Refining a helical minibinder against FlhD

The starting design is a 65-residue minibinder with three helices, set against the flagellar transcriptional activator FlhD of Trinickia symbiotica. Its first two helices lie along the target's N-terminal region, while the third covers a leucine-rich surface further along the chain.

Target sequence: MSCDIHQSIQEINRSYLALVQRILRDDRAEGMATLGLSAPLAELLVELSEDQTQKLAARDQLICLFRFTDRAVLGGLADRGRQLAKTAA

Starting binder: SPKRYLRFEKKQLKEIKKHASRRAKRIIQEEIDEIDFLLSQDDEELLAEMIEEEQNELINLIRNL

Predicted starting complex, target first:
């Protein structure tokens, strides 16, 4: 069960990296504007070697941008807002 | 602009989902649902700050490979 999830995460990471690299290589400026990527990040993604790509894909966490955003930041901010309102009451 | 990014990211996840295994499809769908939640938010400044923070974290991750 946990092996299936880990393999699925790796599968998603590989697919995401390949797709993003293709978009950026096709049109860097358009891809950056569409993906909302900073120039440093777009440069790093385009220049990933196959070894680096395998290391990123092999993580047990999603590397798509929303993996980090939804779970760490947005959820925490929403919870903090609700906690502050509850405590003040 | 942050919502344009979110909509494009959703589009990319949908494309990946088409060919994904059954378990990967469920994981991708959960991410899509979270993007839909973010798109429902009206605070675009907050969304932009969150996206920038995530990009900086990914930059640091890649630089330490």
């Amino acid at each position: 069960m946990s092996c299936d999830i880990h393999q699925s995460i790796q599968e998603i990471n590989r697919s995401y990296l390949a797709l993003v690299q293709r978009i950026l290589r096709d049109d860097r400026a358009e891809g950056m504007a569409t993906l909302g990527l900073s120039a440093p990040l777009a440069e790093l993604l385009v220049e990933l070697s196959e070894d680096q790509t395998q290391k990123l894909a092999a993580r047990d966490q999603l590397i798509c941008l929303f993996r980090f955003t939804d779970r760490a930041v947005l959820g925490g901010l929403a919870d903090r807002g609700r906690q502050l309102a509850k405590t003040a009451a | 602009s942050p919502k344009r990014y979110l909509r494009f990211e959703k589009k990319q996840l949908k494309e990946i989902k088409k060919h994904a295994s059954r378990r990967a499809k469920r994981i991708i769908q959960e991410e899509i649902d979270e993007i839909d939640f973010l798109l429902s938010q009206d605070d675009e400044e907050l969304l932009a700050e969150m996206i920038e923070e995530e990009q900086n974290e990914l930059i640091n991750l890649i630089r330490n490979l």

On helix 1, binder Glu9 hydrogen bonds to target Tyr16. On helix 2, binder Ala24, Ile27 and Ile28 gather around target Ile12, and on helix 3, binder Leu58, Ile59 and Ile62 cover the patch around target Leu41 and Leu44. Every structure and outcome here comes from computer prediction, with no binding measured. Each round makes replacements in the best design so far, called the template.

Round 1 makes the replacement F8M in helix 1, and the modelled interface improves. Binder Phe8 lay against target Ile23, Thr34 and Leu35. Methionine keeps only Thr34, while binder Gln12 now reaches target Leu35. A flexible chain may let the helix settle more easily than a rigid ring does. Met8 enters the template.

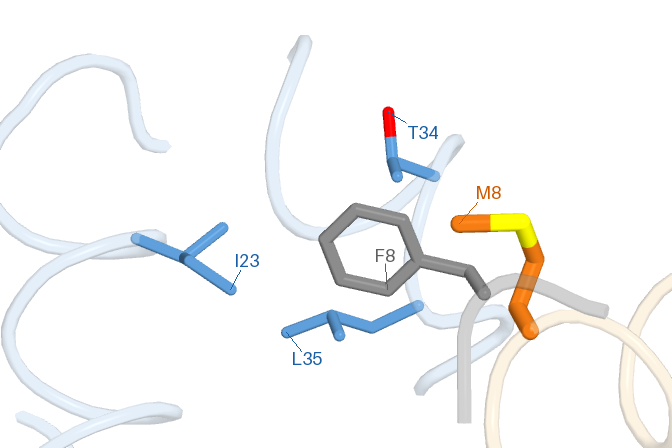
F8M, with the old side chain in gray, the new one in orange, and target Ile23, Thr34 and Leu35 in blue. In every panel, a dashed line is a polar contact in that particular model; the description keeps to bonds found in a majority of the models.

Round 2 combines Q12I, R23I and E54Y, one in each helix. The modelled interaction gets stronger. Binder Ile12 adds target Tyr16 to the leucines that glutamine touched, and binder Ile23 trades a salt bridge to target Asp4 for packing against Asp4 and Ser8. Where binder Glu54 met target Phe66, tyrosine hydrogen bonds to the backbone of target Ile63 and rests against Cys64, Leu65 and Phe68. Less polar side chains plausibly suit this greasy surface, though the credit cannot be divided. All three are kept.

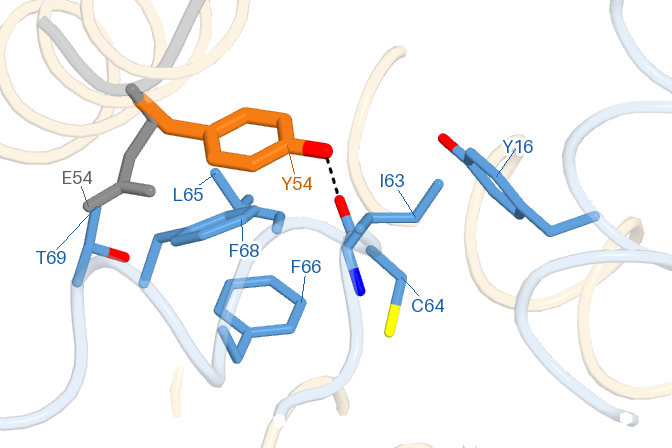
E54Y beside the target loop from Ile63 to Phe68.

With I35V in helix 2 and L46A and Q55N in helix 3, round 3 makes the modelled interaction weaker. Each side chain is shortened. Binder Val35 loses target Phe66, Ala46 only grazes target Leu77 and leaves Arg80, and Asn55 lacks glutamine's hydrogen bonds to the backbone of target Gly36 and Ser38. Lost reach is a likely cause, and the template stays as it was.

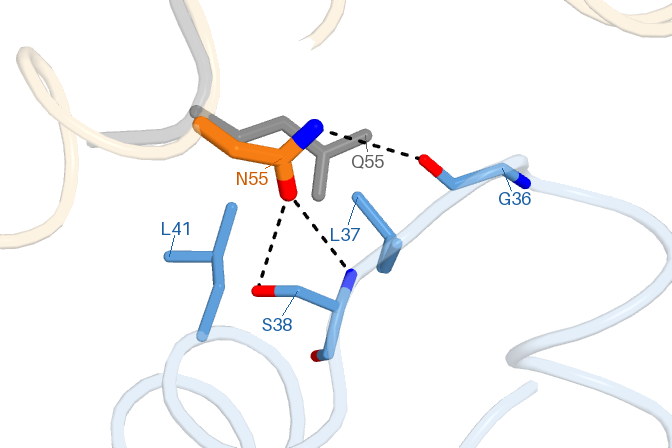
Q55N with target Gly36, Leu37, Ser38 and Leu41.

Round 4 puts E45P, L46Q and E49V near the start of helix 3, and the modelled interface deteriorates sharply. Binder Leu46 had touched target Leu77 and Arg80, and binder Glu49 had formed a salt bridge with that arginine. None of the new residues holds a steady contact, and the binder shifts. All three are dropped.

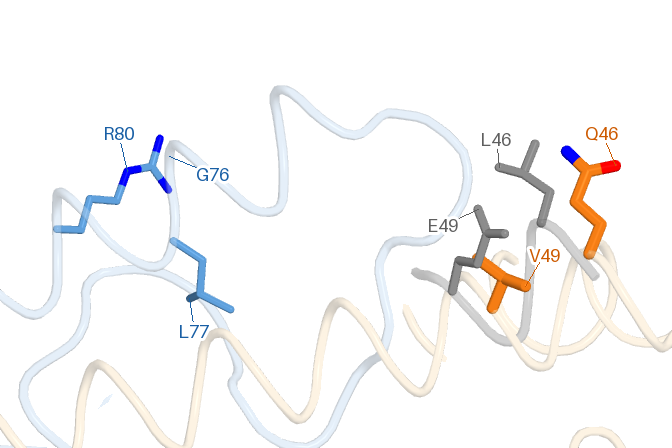
L46Q and E49V near target Leu77 and Arg80.

Round 5 brings Y5A and E15I in helix 1 together with Q55N, and the modelled interface improves. Binder Ala5 largely gives up tyrosine's contacts with target Leu35, Gly36 and Leu65, while Ile15 offers target Leu19 a nonpolar neighbor in place of a charge. This time binder Asn55 keeps the backbone bonds to target Gly36 and Ser38 and also bonds to the Ser38 side chain, so its behavior seems to depend on context. Elsewhere, binder Arg4 pairs with target Glu30, Glu9 bonds to the backbone of target Leu65, and binder Ile12 moves from target Leu35 to Ile23. The three replacements join the template.

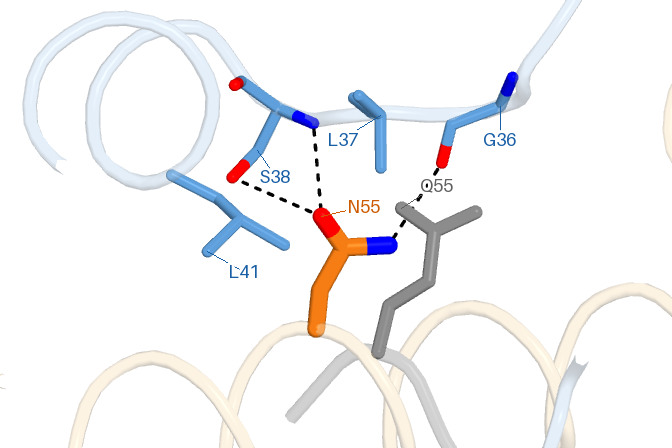
Q55N alongside target Gly36 to Ser38 and Leu41.

In round 6, E9D in helix 1 and I28M and F37D in helix 2 leave the modelled interaction far weaker. The binder can no longer be placed reliably, so only the old contacts offer clues. Aspartate may be too short for the bonds that binder Glu9 made to target Tyr16 and Leu65, and methionine may fit target Ile12 less well than binder Ile28 did. Binder Phe37 had only brushed the target. The template is unchanged.

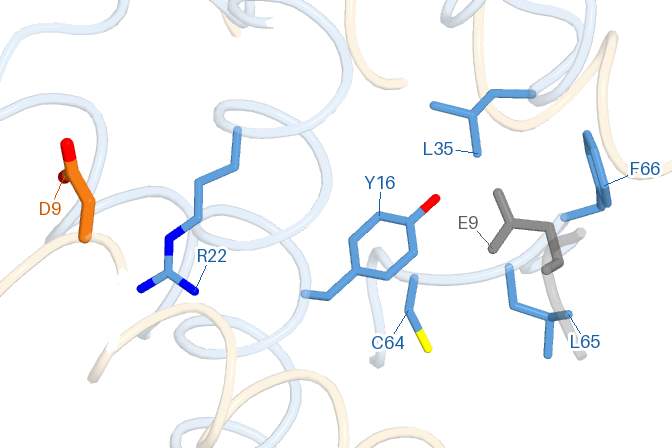
E9D overlaid on the template pose, near target Tyr16 and Leu65.

Round 7 tries L13M, I27A and Y54N, one per helix, and the modelled interface deteriorates badly, with no dependable placement. In the template, which stays, binder Leu13 touches target Cys64, Ile27 spans target Ile12 and Leu62, and Tyr54 bonds to the backbone of target Ile63. Alanine and asparagine are probably too small for the latter two jobs.

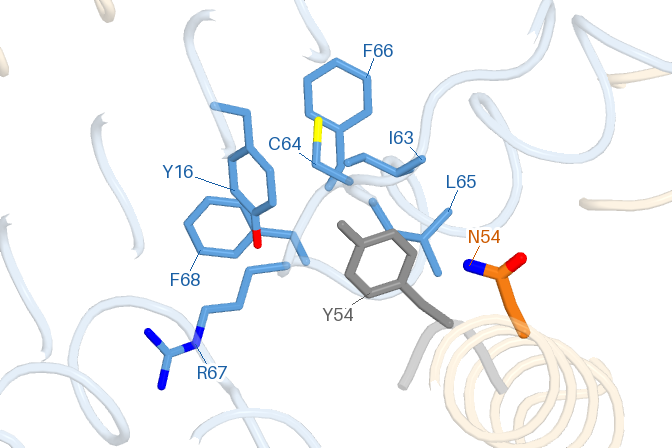
Y54N with target Tyr16 and Ile63 to Phe68.

E9M, L38D and I62F, again one per helix, make up round 8. The modelled interaction gets much weaker, the binder's position becomes uncertain, and the set is discarded. Methionine cannot reproduce the hydrogen bonds of binder Glu9, and aspartate puts a charge where binder Leu38 met target Phe68. Phenylalanine may also crowd the space that binder Ile62 filled among target Leu44, Leu45, Leu48 and Leu56.

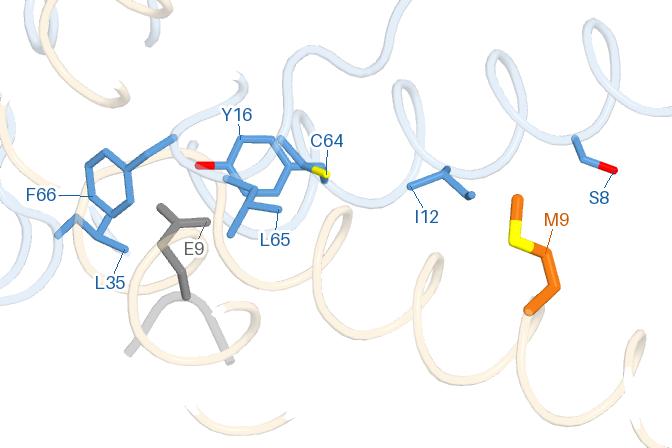
E9M overlaid on the template pose, with target Tyr16, Cys64 and Leu65.

Round 9 pairs E31A in helix 2 with I51V and N55T in helix 3. The modelled interface deteriorates severely, and no trustworthy arrangement emerges. Alanine cannot make the salt bridge from binder Glu31 to target Arg67, and valine trims a side chain that met target Gly36 and Phe66. Threonine, though polar, may not reach the target backbone as binder Asn55 did. None is retained.

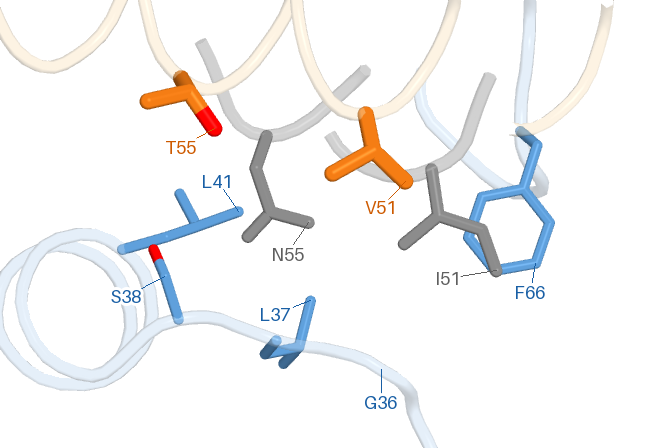
N55T and I51V overlaid on the template pose, near target Gly36, Ser38 and Phe66.

Round 10 spreads M8L, I35H and L58Q across the three helices, and the modelled interaction is far weaker, without a reliable docking position. Binder Met8 had touched target Thr34 and Leu35, while Ile35 had no steady partner. A polar glutamine where binder Leu58 covered target Leu41 is one plausible cause, though it is not isolated. The template stands.

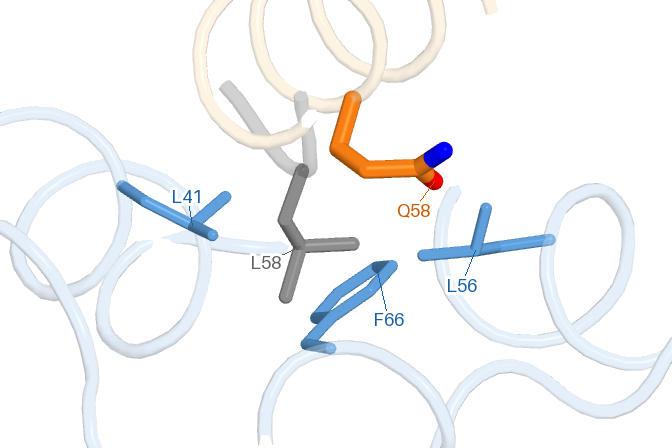
L58Q among target Leu41, Leu56 and Phe66.

For round 11, S21Q in the first loop accompanies I59V and L61I in helix 3. The modelled interface deteriorates greatly, leaving the placement in doubt, and the replacements are set aside. Binder Ser21 had bonded to target Glu11 through both backbone and side chain, a compact geometry that glutamine may not match. The other changes reshape side chains that lay against target Leu41, Leu44 and Arg59.

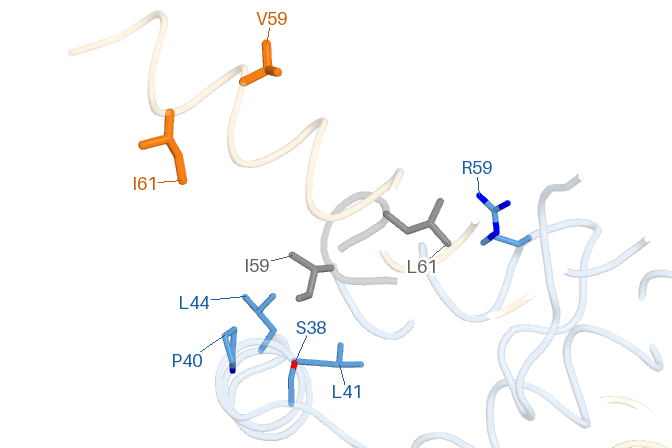
I59V and L61I overlaid on the template pose, with target Leu41, Leu44 and Arg59.

Round 12 makes I28A alone, in helix 2, and the modelled interaction gets much weaker. Binder Ile28 had rested on target Ile12, and with alanine the binder has no convincing placement. Here the loss belongs to a single replacement. The isoleucine's bulk probably supports this hydrophobic patch, the binder's own fold, or both, and it remains in the template.

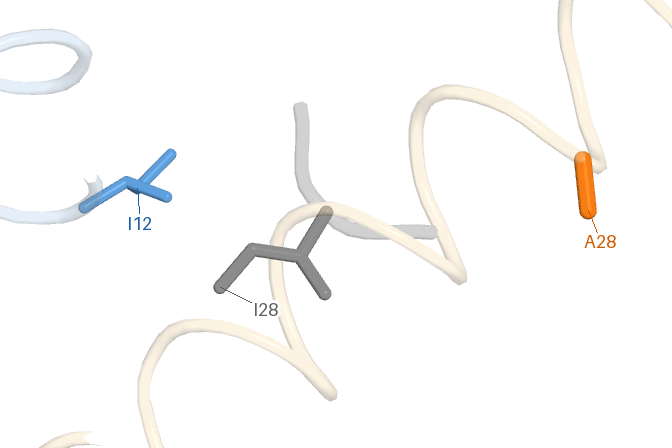
I28A overlaid on the template pose, opposite target Ile12.

Round 13 introduces M8P, A24V and L58N, one in each helix. The modelled interface deteriorates steeply, and the complex is too uncertain to read. Proline may distort helix 1 beside target Thr34, valine adds bulk where binder Ala24 met target Ile12, and asparagine removes nonpolar cover from target Leu41. Nothing carries forward.

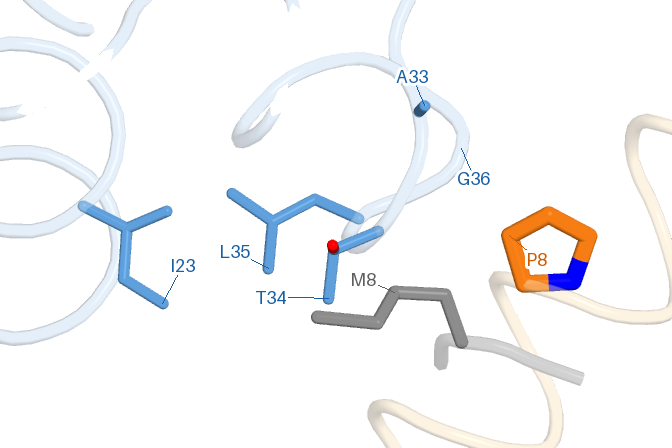
M8P near target Ile23, Thr34 and Leu35.

With M8I, E31K and Y54Q, also spread over the helices, round 14 gives a far weaker modelled interaction. Binder Ile8 keeps target Thr34 but loses Leu35. Binder Lys31 forfeits the salt bridge to target Arg67, instead touching Cys64 and bonding to the Phe68 backbone. Binder Gln54 bonds to the backbone of target Phe66 and Arg67 in place of Ile63. The new hydrogen bonds apparently do not repay the lost charge pair and packing, so the template holds.

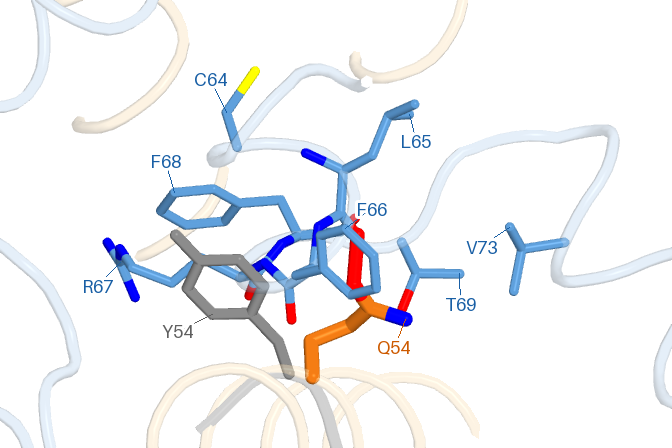
Y54Q beside target Leu65, Phe66, Arg67 and Phe68.

Round 15 restores the original helix 1 tyrosine with A5Y, and the modelled interaction gets weaker. The ring regains target Gly36 and Leu65, but binder Arg4 loses its salt bridge to target Glu30, and binder Ile12 slips from target Ile23 back to Leu35. Although other contacts appear too, a small residue here seems to let the helix seat better. Ala5 stays.

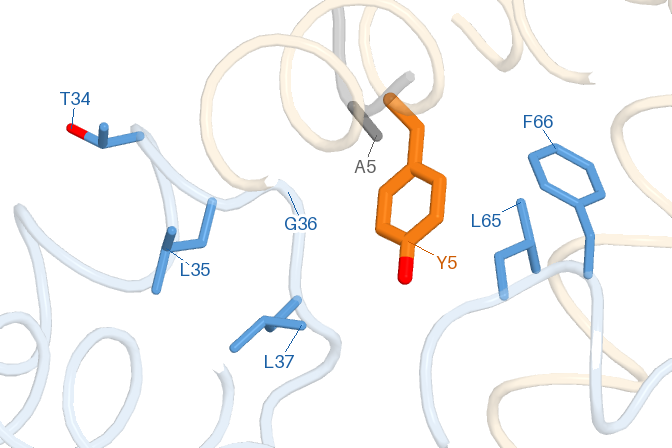
A5Y with target Leu35, Gly36 and Leu65.

Round 16 tests M8Q, A24L and E49R, one per helix, and the modelled interface deteriorates heavily. Binder Gln8 loses target Leu35. Binder Leu24 reaches target Ser8 and Ile9 as well as Ile12, and binder Arg49 brings a positive charge close to target Arg80. The binder shifts, and its Glu9 loses the backbone bond to target Leu65. Crowding and repulsion may both contribute, and the set is rejected.

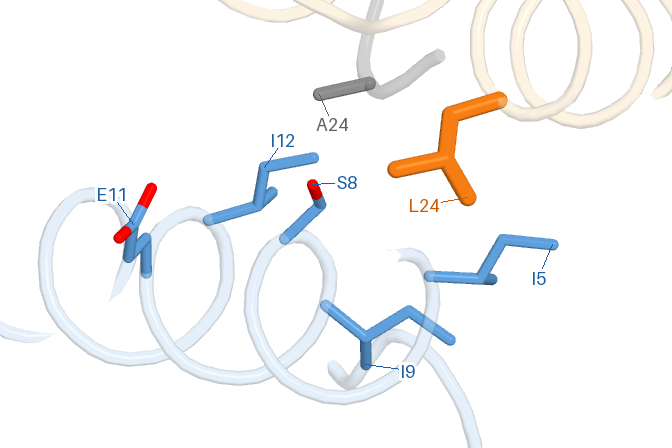
A24L facing target Ser8, Ile9 and Ile12.

In round 17, helix 3 takes L58A, I59V and I62A, and the modelled interaction becomes much weaker. Binder Ala58 and Val59 still touch target Leu41, but Ala62 keeps only Leu44 from the cluster of target leucines that isoleucine reached. Smaller side chains can apparently stay in contact while filling the surface poorly. The template keeps the larger ones.

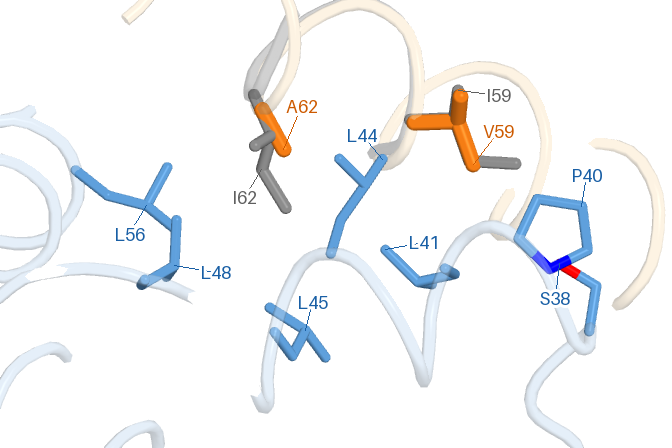
I59V and I62A with target Leu41, Leu44, Leu45, Leu48 and Leu56.

Round 18 combines I12K in helix 1, D43L in the second loop and M50Y in helix 3. The modelled interface deteriorates drastically, with no credible placement, and none is adopted. Lysine puts a charge where binder Ile12 met target Tyr16, Leu19 and Ile23, and leucine cannot form the salt bridge from binder Asp43 to target Arg80. Tyrosine may be too rigid for the place of binder Met50 among target Phe68, Val73 and Leu77.

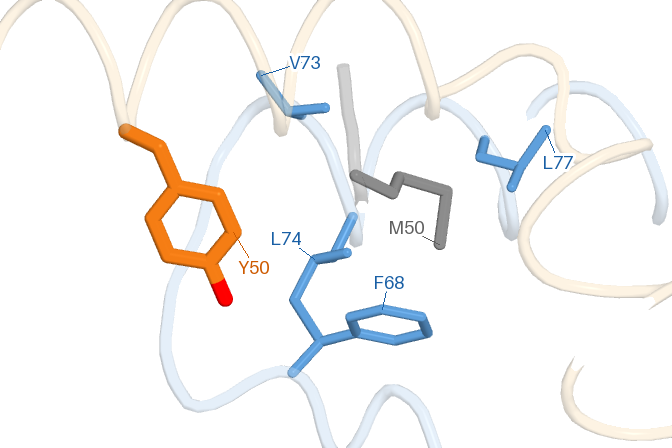
M50Y overlaid on the template pose, near target Phe68, Val73 and Leu77.

Round 19 places A5Y, I12Q and I15K in helix 1, and the modelled interaction gets far weaker, leaving the binder's position unresolved. Tyrosine was already unfavorable alone, and the other two put polar groups where isoleucines covered target Leu19. Earlier designs docked with Tyr5 and Gln12, so the lysine or the combination may explain the size of the loss. The template is retained.

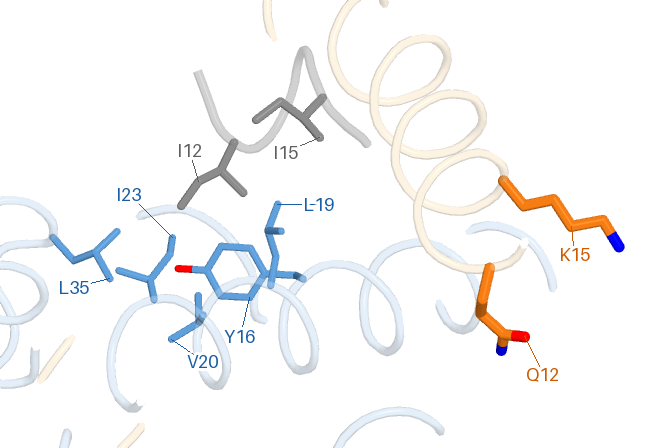
I12Q and I15K overlaid on the template pose, with target Tyr16, Leu19 and Ile23.

The best design is the template from round 5, carrying Y5A, F8M, Q12I, E15I, R23I, E54Y and Q55N. Its modelled interface is confidently predicted and far better than that of the start.

Final binder: SPKRALRMEKKILKIIKKHASRIAKRIIQEEIDEIDFLLSQDDEELLAEMIEEYNNELINLIRNL

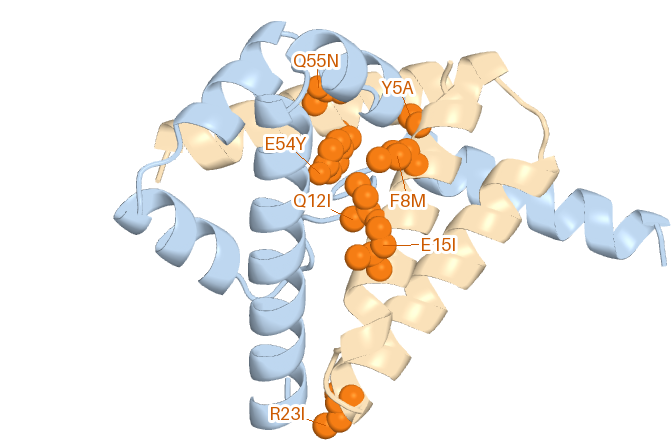
The final complex, with the target in pale blue, the binder in pale orange and side chains that differ from the start as orange spheres.

Against this target, the predictions favor broad hydrophobic coverage. That means isoleucines at binder positions 12 and 15 around target Leu19, and at 27 and 28 against target Ile12. On helix 3, it means Met50 by target Phe68 and full-sized aliphatic residues at 58, 59 and 62 over the target's leucines. Polar groups are favored where they have a matching partner: binder Glu9 with target Tyr16, Ser21 with target Glu11, Glu31 with target Arg67, and Tyr54 and Asn55 with the backbone of the target's loops.

Single replacements give the clearest evidence, favoring small Ala5, flexible Met8 and bulky Ile28 in the binder. The rest is inferred from combinations, where the predictions favor keeping position 24 small and avoiding shortened or polar residues on the hydrophobic patches, proline in the helices, and positive charges near target Arg67 and Arg80.